User: The target is the guanine nucleotide exchange factor MSS4-like protein of Sarcoptes scabiei.

Target sequence: MAEPEEICEDPPLKFEVNDAGKNAINVYCKIPGCKSLVFLADCALLEQYERVLPIDKTETLVKRFWRIDNMYQFENVSFTQEADTKDGKIKYLACCDCEYGPIGFQDLDTKICYVACDRVCYADCSSR

Starting nanobody, numbered sequentially: EVQLVESGGGLVQAGGSLRLSCVASGITISNNILAWYRQPPGNERDWVATIPNEKTYYADSVKGRFTVSRDNAKNTLYLQMNSLEPEDTATYYCWDDSYDIWGQGTLVTVSS

Modelled complex:
Amino acid sequence: MAEPEEICEDPPLKFEVNDAGKNAINVYCKIPGCKSLVFLADCALLEQYERVLPIDKTETLVKRFWRIDNMYQFENVSFTQEADTKDGKIKYLACCDCEYGPIGFQDLDTKICYVACDRVCYADCSSR
Amino acid sequence: EVQLVESGGGLVQAGGSLRLSCVASGITISNNILAWYRQPPGNERDWVATIPNEKTYYADSVKGRFTVSRDNAKNTLYLQMNSLEPEDTATYYCWDDSYDIWGQGTLVTVSS
């Protein structure tokens, strides 16, 4: 019986930060045909922040987030269902155009929003 | 070694069907965002379809004719192409978002 192949490497980073520690370029919905702009360049601070987020029927550990302190800095995001977590109440975020999500969450106590760095796109993925 | 390998391309007459496969090795694709792209001769690579989870997304030019799916047990991504037209002629590539890797491509030629 052949050995199963091991998954031994983290995926490469797909984003750059500017000198202020913020996203260097615009951030778009992960779905190429959607083209929805989530937030503009220079809007969100990169944070190392470990949180489990669901994707369909599974939960995935996310290690890096774009932090947005003011929800009105989003261009196109939906606030969806609430969840109670051990660290407090949150609302999940999704693309408002195509409903892909969750892409992040809002902490309902602080109102700070966190968008997973790996659940958004940093260029128009339609032209890859 | 991490690899995506496409197969199933060939010559088909307009109105025909083909099913492309993309087999992954060295990675597990079950929860990854996967996509099909195509590059027509002499043109840039165009997005065709994406499957980020169980939901599927398509370029307008292929909606209703193409279906993307995945089989997690076989670690394989599929593209079912129906009602093929000459403008569908291209090299078709699969792509894994997490690792930003591409397959070598499989050529589909649709004759009039």

Reply: All structures and binding effects discussed here are predicted by computation, not measured.

User: The first candidate is Ile27Thr, in the nanobody's CDR1, where isoleucine makes no steady target contact. What happens?

Reply: Predicted binding is essentially unchanged. Threonine makes no steady contact either, so the starting design remains the template.

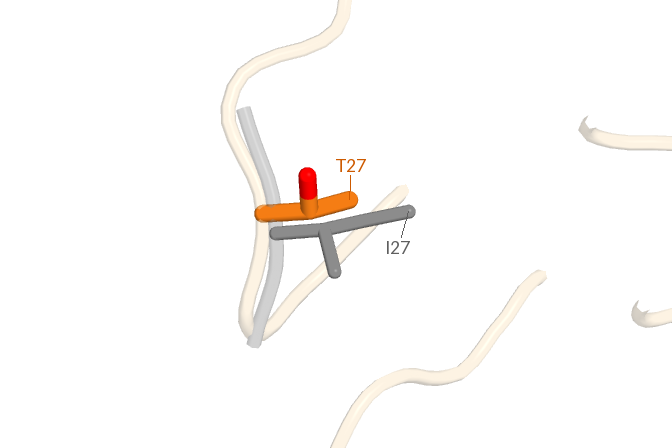
Ile27Thr, with no target residue close enough to draw; close-ups show old side chains in gray, new ones in orange and target residues in blue. Throughout, dashed lines are the polar contacts of just the one model drawn; a bond that most other predictions lack is treated as absent in the text.

User: What about Tyr57Ile in CDR2? The tyrosine rests against target Ile31 and Cys98.

Reply: It ranks higher and becomes the template. Ile57 lies against target Ile31, Gly33 and Cys34, and the pose shifts, bringing binder Ile33 onto target Ile31 and Tyr100. A compact hydrophobic side chain probably fits this loop better than a large ring.

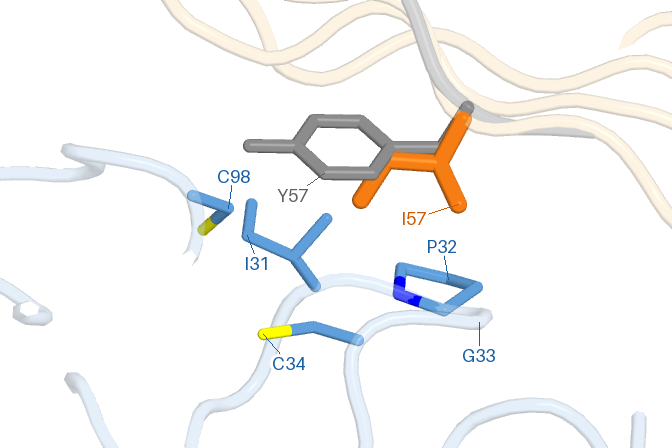
Tyr57Ile beside target Ile31, Gly33, Cys34 and Cys98.

User: And Ile57Thr, at that same loop contact?

Reply: Predicted binding is reduced, so Ile57 stays. Threonine only grazes target Ile31 and Pro32, and is probably too small and polar to cover the patch.

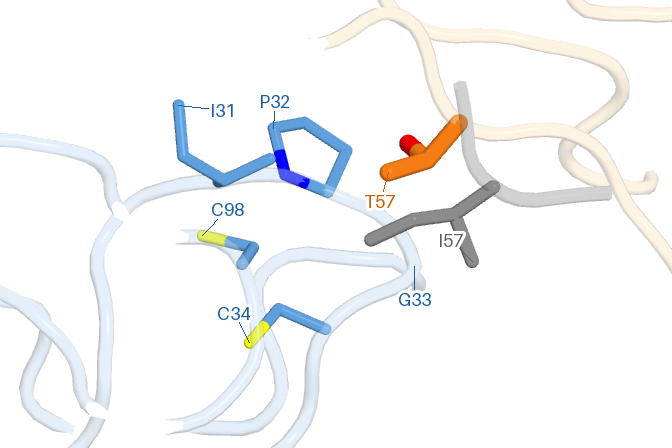
Ile57Thr beside target Ile31, Pro32, Gly33 and Cys34.

User: Next is Ser30Asp + Pro52Tyr + Ile57Leu. Ser30 has no steady contact, Pro52 touches target Ile31, and Ile57 covers target Ile31, Gly33 and Cys34.

Reply: The predicted effect is positive, and all three enter the template. Tyr52 spans target Ile31 and Tyr100, Leu57 keeps target Gly33 and Cys34, and Asp30 brushes target Lys57. The ring's extra packing may explain the gain, but no mutation is isolated.

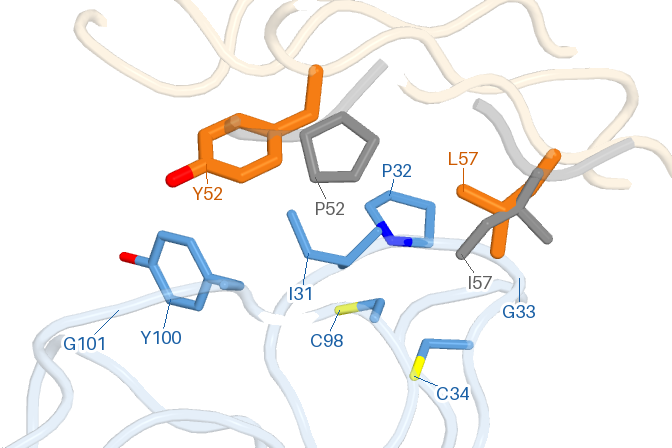
Ile57Leu and Pro52Tyr near target Ile31, Gly33, Cys34 and Tyr100.

User: Does Asn31Asp matter? This CDR1 asparagine has no steady partner.

Reply: Predicted binding is about the same, and the template stands. Asp31 reaches target Asp56, but touching another acid presumably offers little.

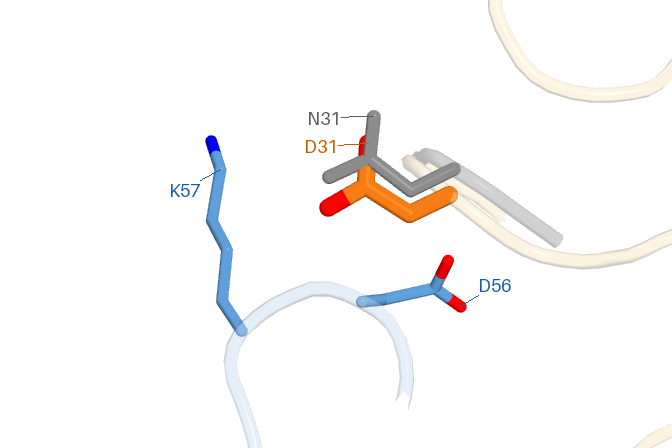
Asn31Asp near target Asp56 and Lys57.

User: How does Tyr52Met + Asp97Pro fare? Tyr52 sits on target Ile31 and Tyr100, while Asp97, in CDR3, forms a salt bridge with target Lys30.

Reply: It ranks far lower and is dropped. No reliable pose emerges, so new contacts cannot be read. Losing the ring, losing the charge or constraining CDR3 with proline could each contribute.

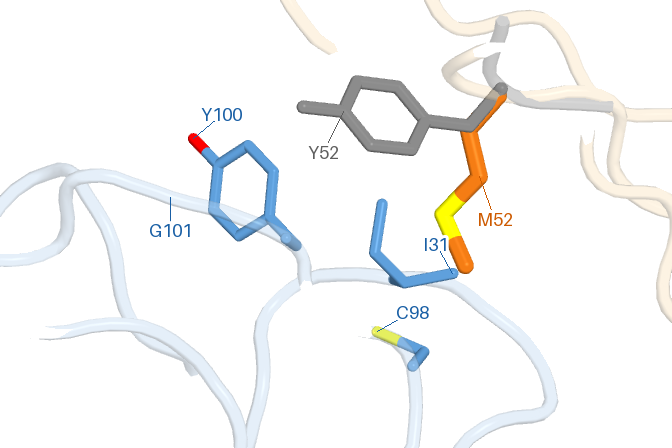
Tyr52Met, overlaid on the template's pose, near target Ile31, Cys98 and Tyr100.

User: What of Asp30Thr + Ile33Glu, both in CDR1? Asp30 skims target Lys57, and Ile33 contacts target Ile31 and Tyr100.

Reply: The predicted effect is negative, so the template holds. Thr30 has no steady contact. Glu33 keeps the isoleucine's partners but brings its charge near target Asp56. Repulsion is plausible, though the two mutations cannot be separated.

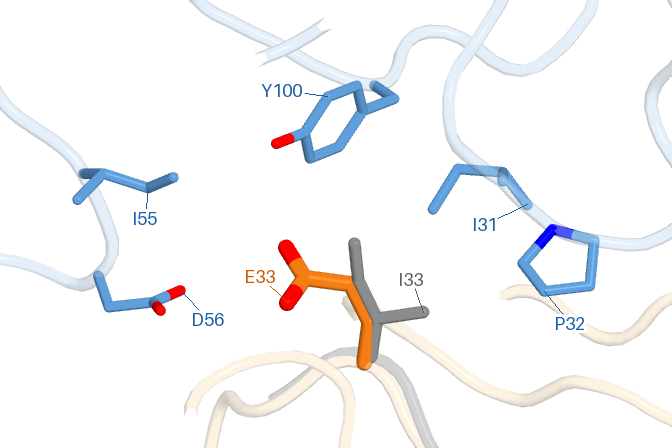
Ile33Glu among target Ile31, Asp56 and Tyr100.

User: Consider Thr50Trp + Lys55Val + Asp97Trp. In CDR2, Thr50 touches target Pro32 and hydrogen-bonds to its backbone, and Lys55 leans on target Cys98. Asp97 pairs with target Lys30.

Reply: Predicted binding is sharply reduced, and none is kept. The model finds no dependable pose. Two bulky rings replacing small polar partners may crowd the interface, but the cause is unresolved.

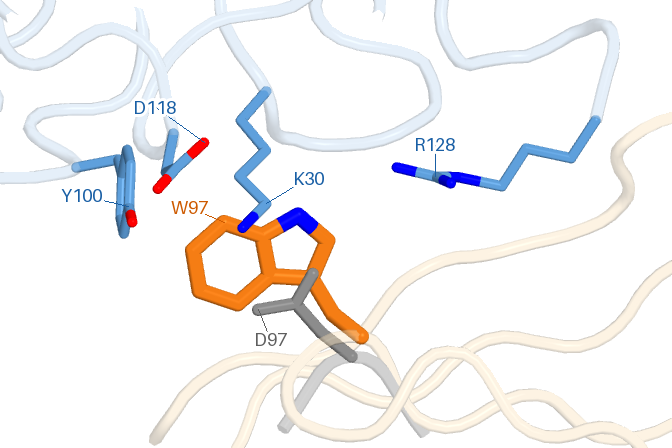
Asp97Trp, overlaid on the template's pose, near target Lys30, Tyr100 and Arg128.

User: And Thr50Ile + Tyr52Asp + Asp100Arg? Thr50 holds target Pro32, Tyr52 meets target Ile31 and Tyr100, and CDR3's Asp100 lightly touches target Arg128.

Reply: This candidate ranks far lower and is discarded, with its placement uncertain. Possible causes are the missing hydroxyl at binder position 50, an acid facing a hydrophobic patch, and an arginine approaching target Arg128.

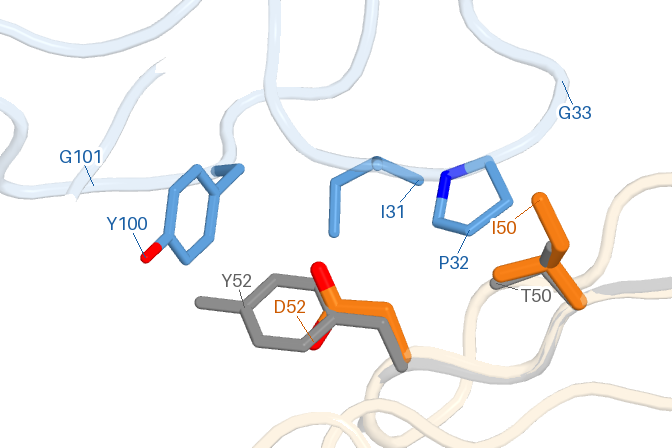
Tyr52Asp and Thr50Ile, overlaid on the template's pose, near target Ile31, Pro32 and Tyr100.

User: What does Asn53Gly + Lys55Arg do in CDR2? Asn53 has no steady contact in the template, and Lys55 leans on target Cys98.

Reply: Predicted binding is greatly improved, making this the template. Arg55 lies along target Glu99 and forms a salt bridge with it. Binder Tyr52 gains packing and a hydrogen bond to the backbone of target Cys98, and binder Thr50 reaches target Ile31. Gly53 has no steady contact but may let the loop settle, so the credit cannot be divided.

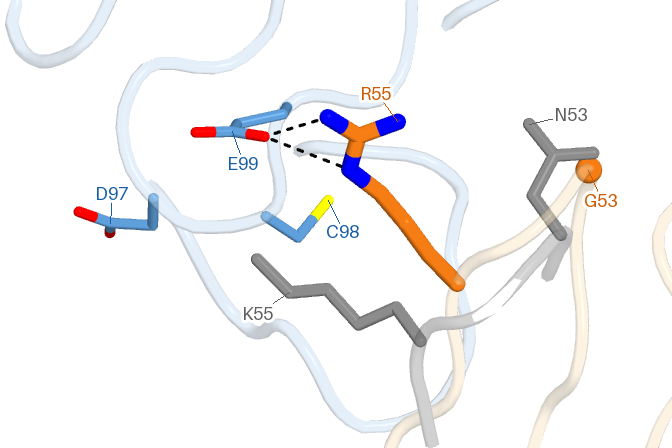
Lys55Arg and Asn53Gly near target Asp97, Cys98 and Glu99.

User: Next is Ala35Val in CDR1, where alanine just reaches target Pro32.

Reply: The predicted effect is strongly negative, and alanine stays. Valine presses on target Pro32, but binder Trp95 loses that residue, Tyr52 loses its packing on target Cys98, and Arg45 loses a hydrogen bond to the backbone of target Arg128. The extra bulk probably pushes neighboring contacts apart.

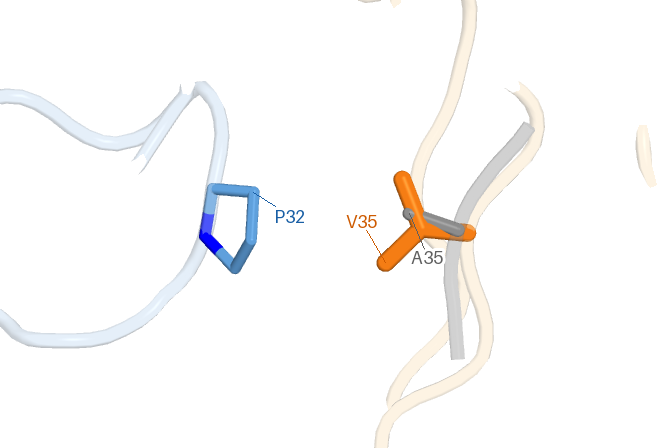
Ala35Val beside target Pro32.

User: How about Tyr52Ile + Gly53Asn + Asp100Asn? Tyr52 engages target Ile31, Cys98 and Tyr100, Gly53 has no steady partner, and Asp100 now forms a salt bridge with target Arg128.

Reply: It ranks far below the template, which stays. Ile52 keeps target Ile31 and Tyr100 but loses Cys98, and neither asparagine makes steady contact. The lost hydrogen bond, salt bridge and glycine flexibility may all matter.

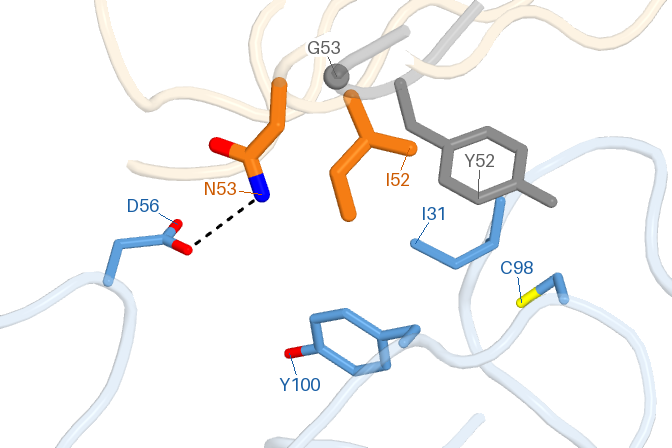
Tyr52Ile and Gly53Asn near target Ile31, Asp56, Cys98 and Tyr100.

User: And Tyr52Ile + Leu57Arg + Ser98Ala? Tyr52 has those same partners, Leu57 covers target Ile31, Gly33 and Cys34, and CDR3's Ser98 has no steady contact.

Reply: Predicted binding is much reduced, so these are set aside. Ile52 retains only target Tyr100, Arg57 only target Cys34, and Ala98 finds no partner. Thinner coverage of target Ile31 is a likely contributor.

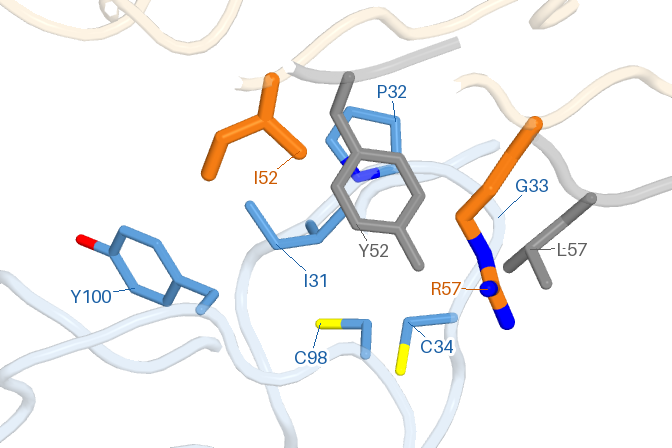
Leu57Arg and Tyr52Ile near target Ile31, Gly33, Cys34 and Tyr100.

User: What about Asp97Leu alone, at the salt bridge with target Lys30?

Reply: It ranks far lower, and aspartate stays. Leucine still touches target Lys30 but cannot pair with its charge, which suggests that packing is no substitute here.

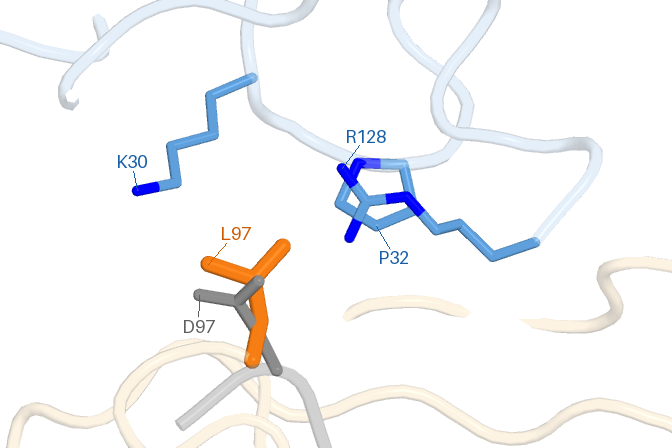
Asp97Leu near target Lys30, Pro32 and Arg128.

User: And Arg55Tyr, where arginine pairs with target Glu99?

Reply: The predicted effect is markedly negative, so Arg55 is retained. Tyrosine only grazes target Cys98, and binder Thr50 loses target Ile31. The missing salt bridge probably explains much of the drop.

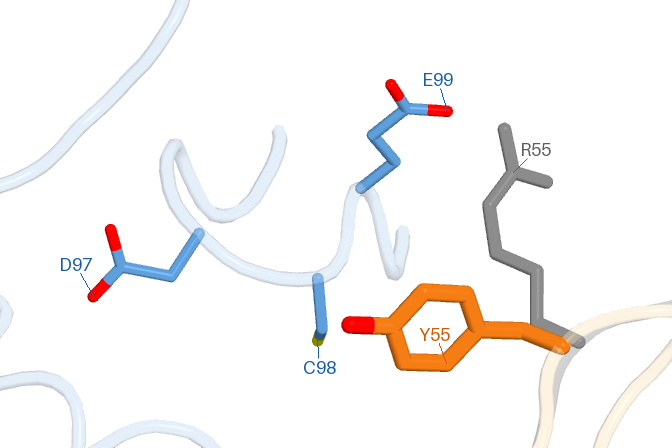
Arg55Tyr near target Asp97, Cys98 and Glu99.

User: How does Asp97Trp do alone, replacing the partner of target Lys30?

Reply: Predicted binding is greatly reduced, and the template stands. Tryptophan rests against target Lys30 and Pro32, but as with leucine, nonpolar contact apparently cannot replace the charge pair.

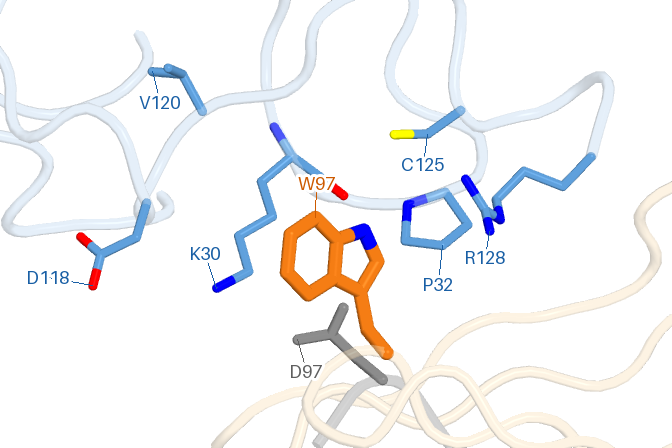
Asp97Trp near target Lys30, Pro32 and Arg128.

User: Which design is best overall?

Reply: The template carrying Ser30Asp + Pro52Tyr + Asn53Gly + Lys55Arg + Tyr57Leu ranks far higher than the start, with a confidently predicted interface.

Final sequence: EVQLVESGGGLVQAGGSLRLSCVASGITIDNNILAWYRQPPGNERDWVATIYGERTLYADSVKGRFTVSRDNAKNTLYLQMNSLEPEDTATYYCWDDSYDIWGQGTLVTVSS

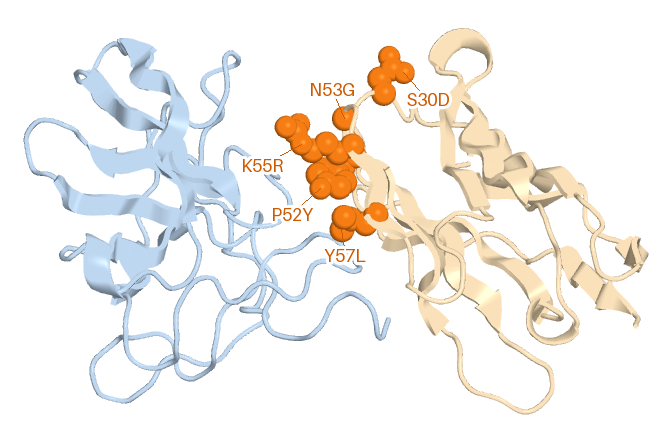
The final complex, with the target in pale blue, the binder in pale orange and side chains that differ from the start as orange spheres.

User: What does this target want from a binder?

Reply: The predictions favor close packing around the target loop from Ile31 to Cys34. On the binder, that means leucine or isoleucine at 57, isoleucine at 33, a small alanine at 35, and Thr50 hydrogen-bonding to the backbone of target Pro32. Binder Tyr52 links target Ile31, Cys98 and Tyr100, with Gly53 beside it, though both were only changed alongside other mutations.

Around this core they favor complementary charges: binder Asp97 for target Lys30, binder Arg55 for target Glu99 and, less certainly, binder Asp100 for target Arg128. Binder Tyr37, Arg45, Trp47, Trp95 and Trp102 also hold the target's loop and tail, but were never varied.

The predictions argue against extra bulk at binder position 35, a small polar residue at 57, and uncharged replacements at 55 or 97. More tentatively, they disfavor charged side chains at 33 or 57 and giving up the tyrosine at 52.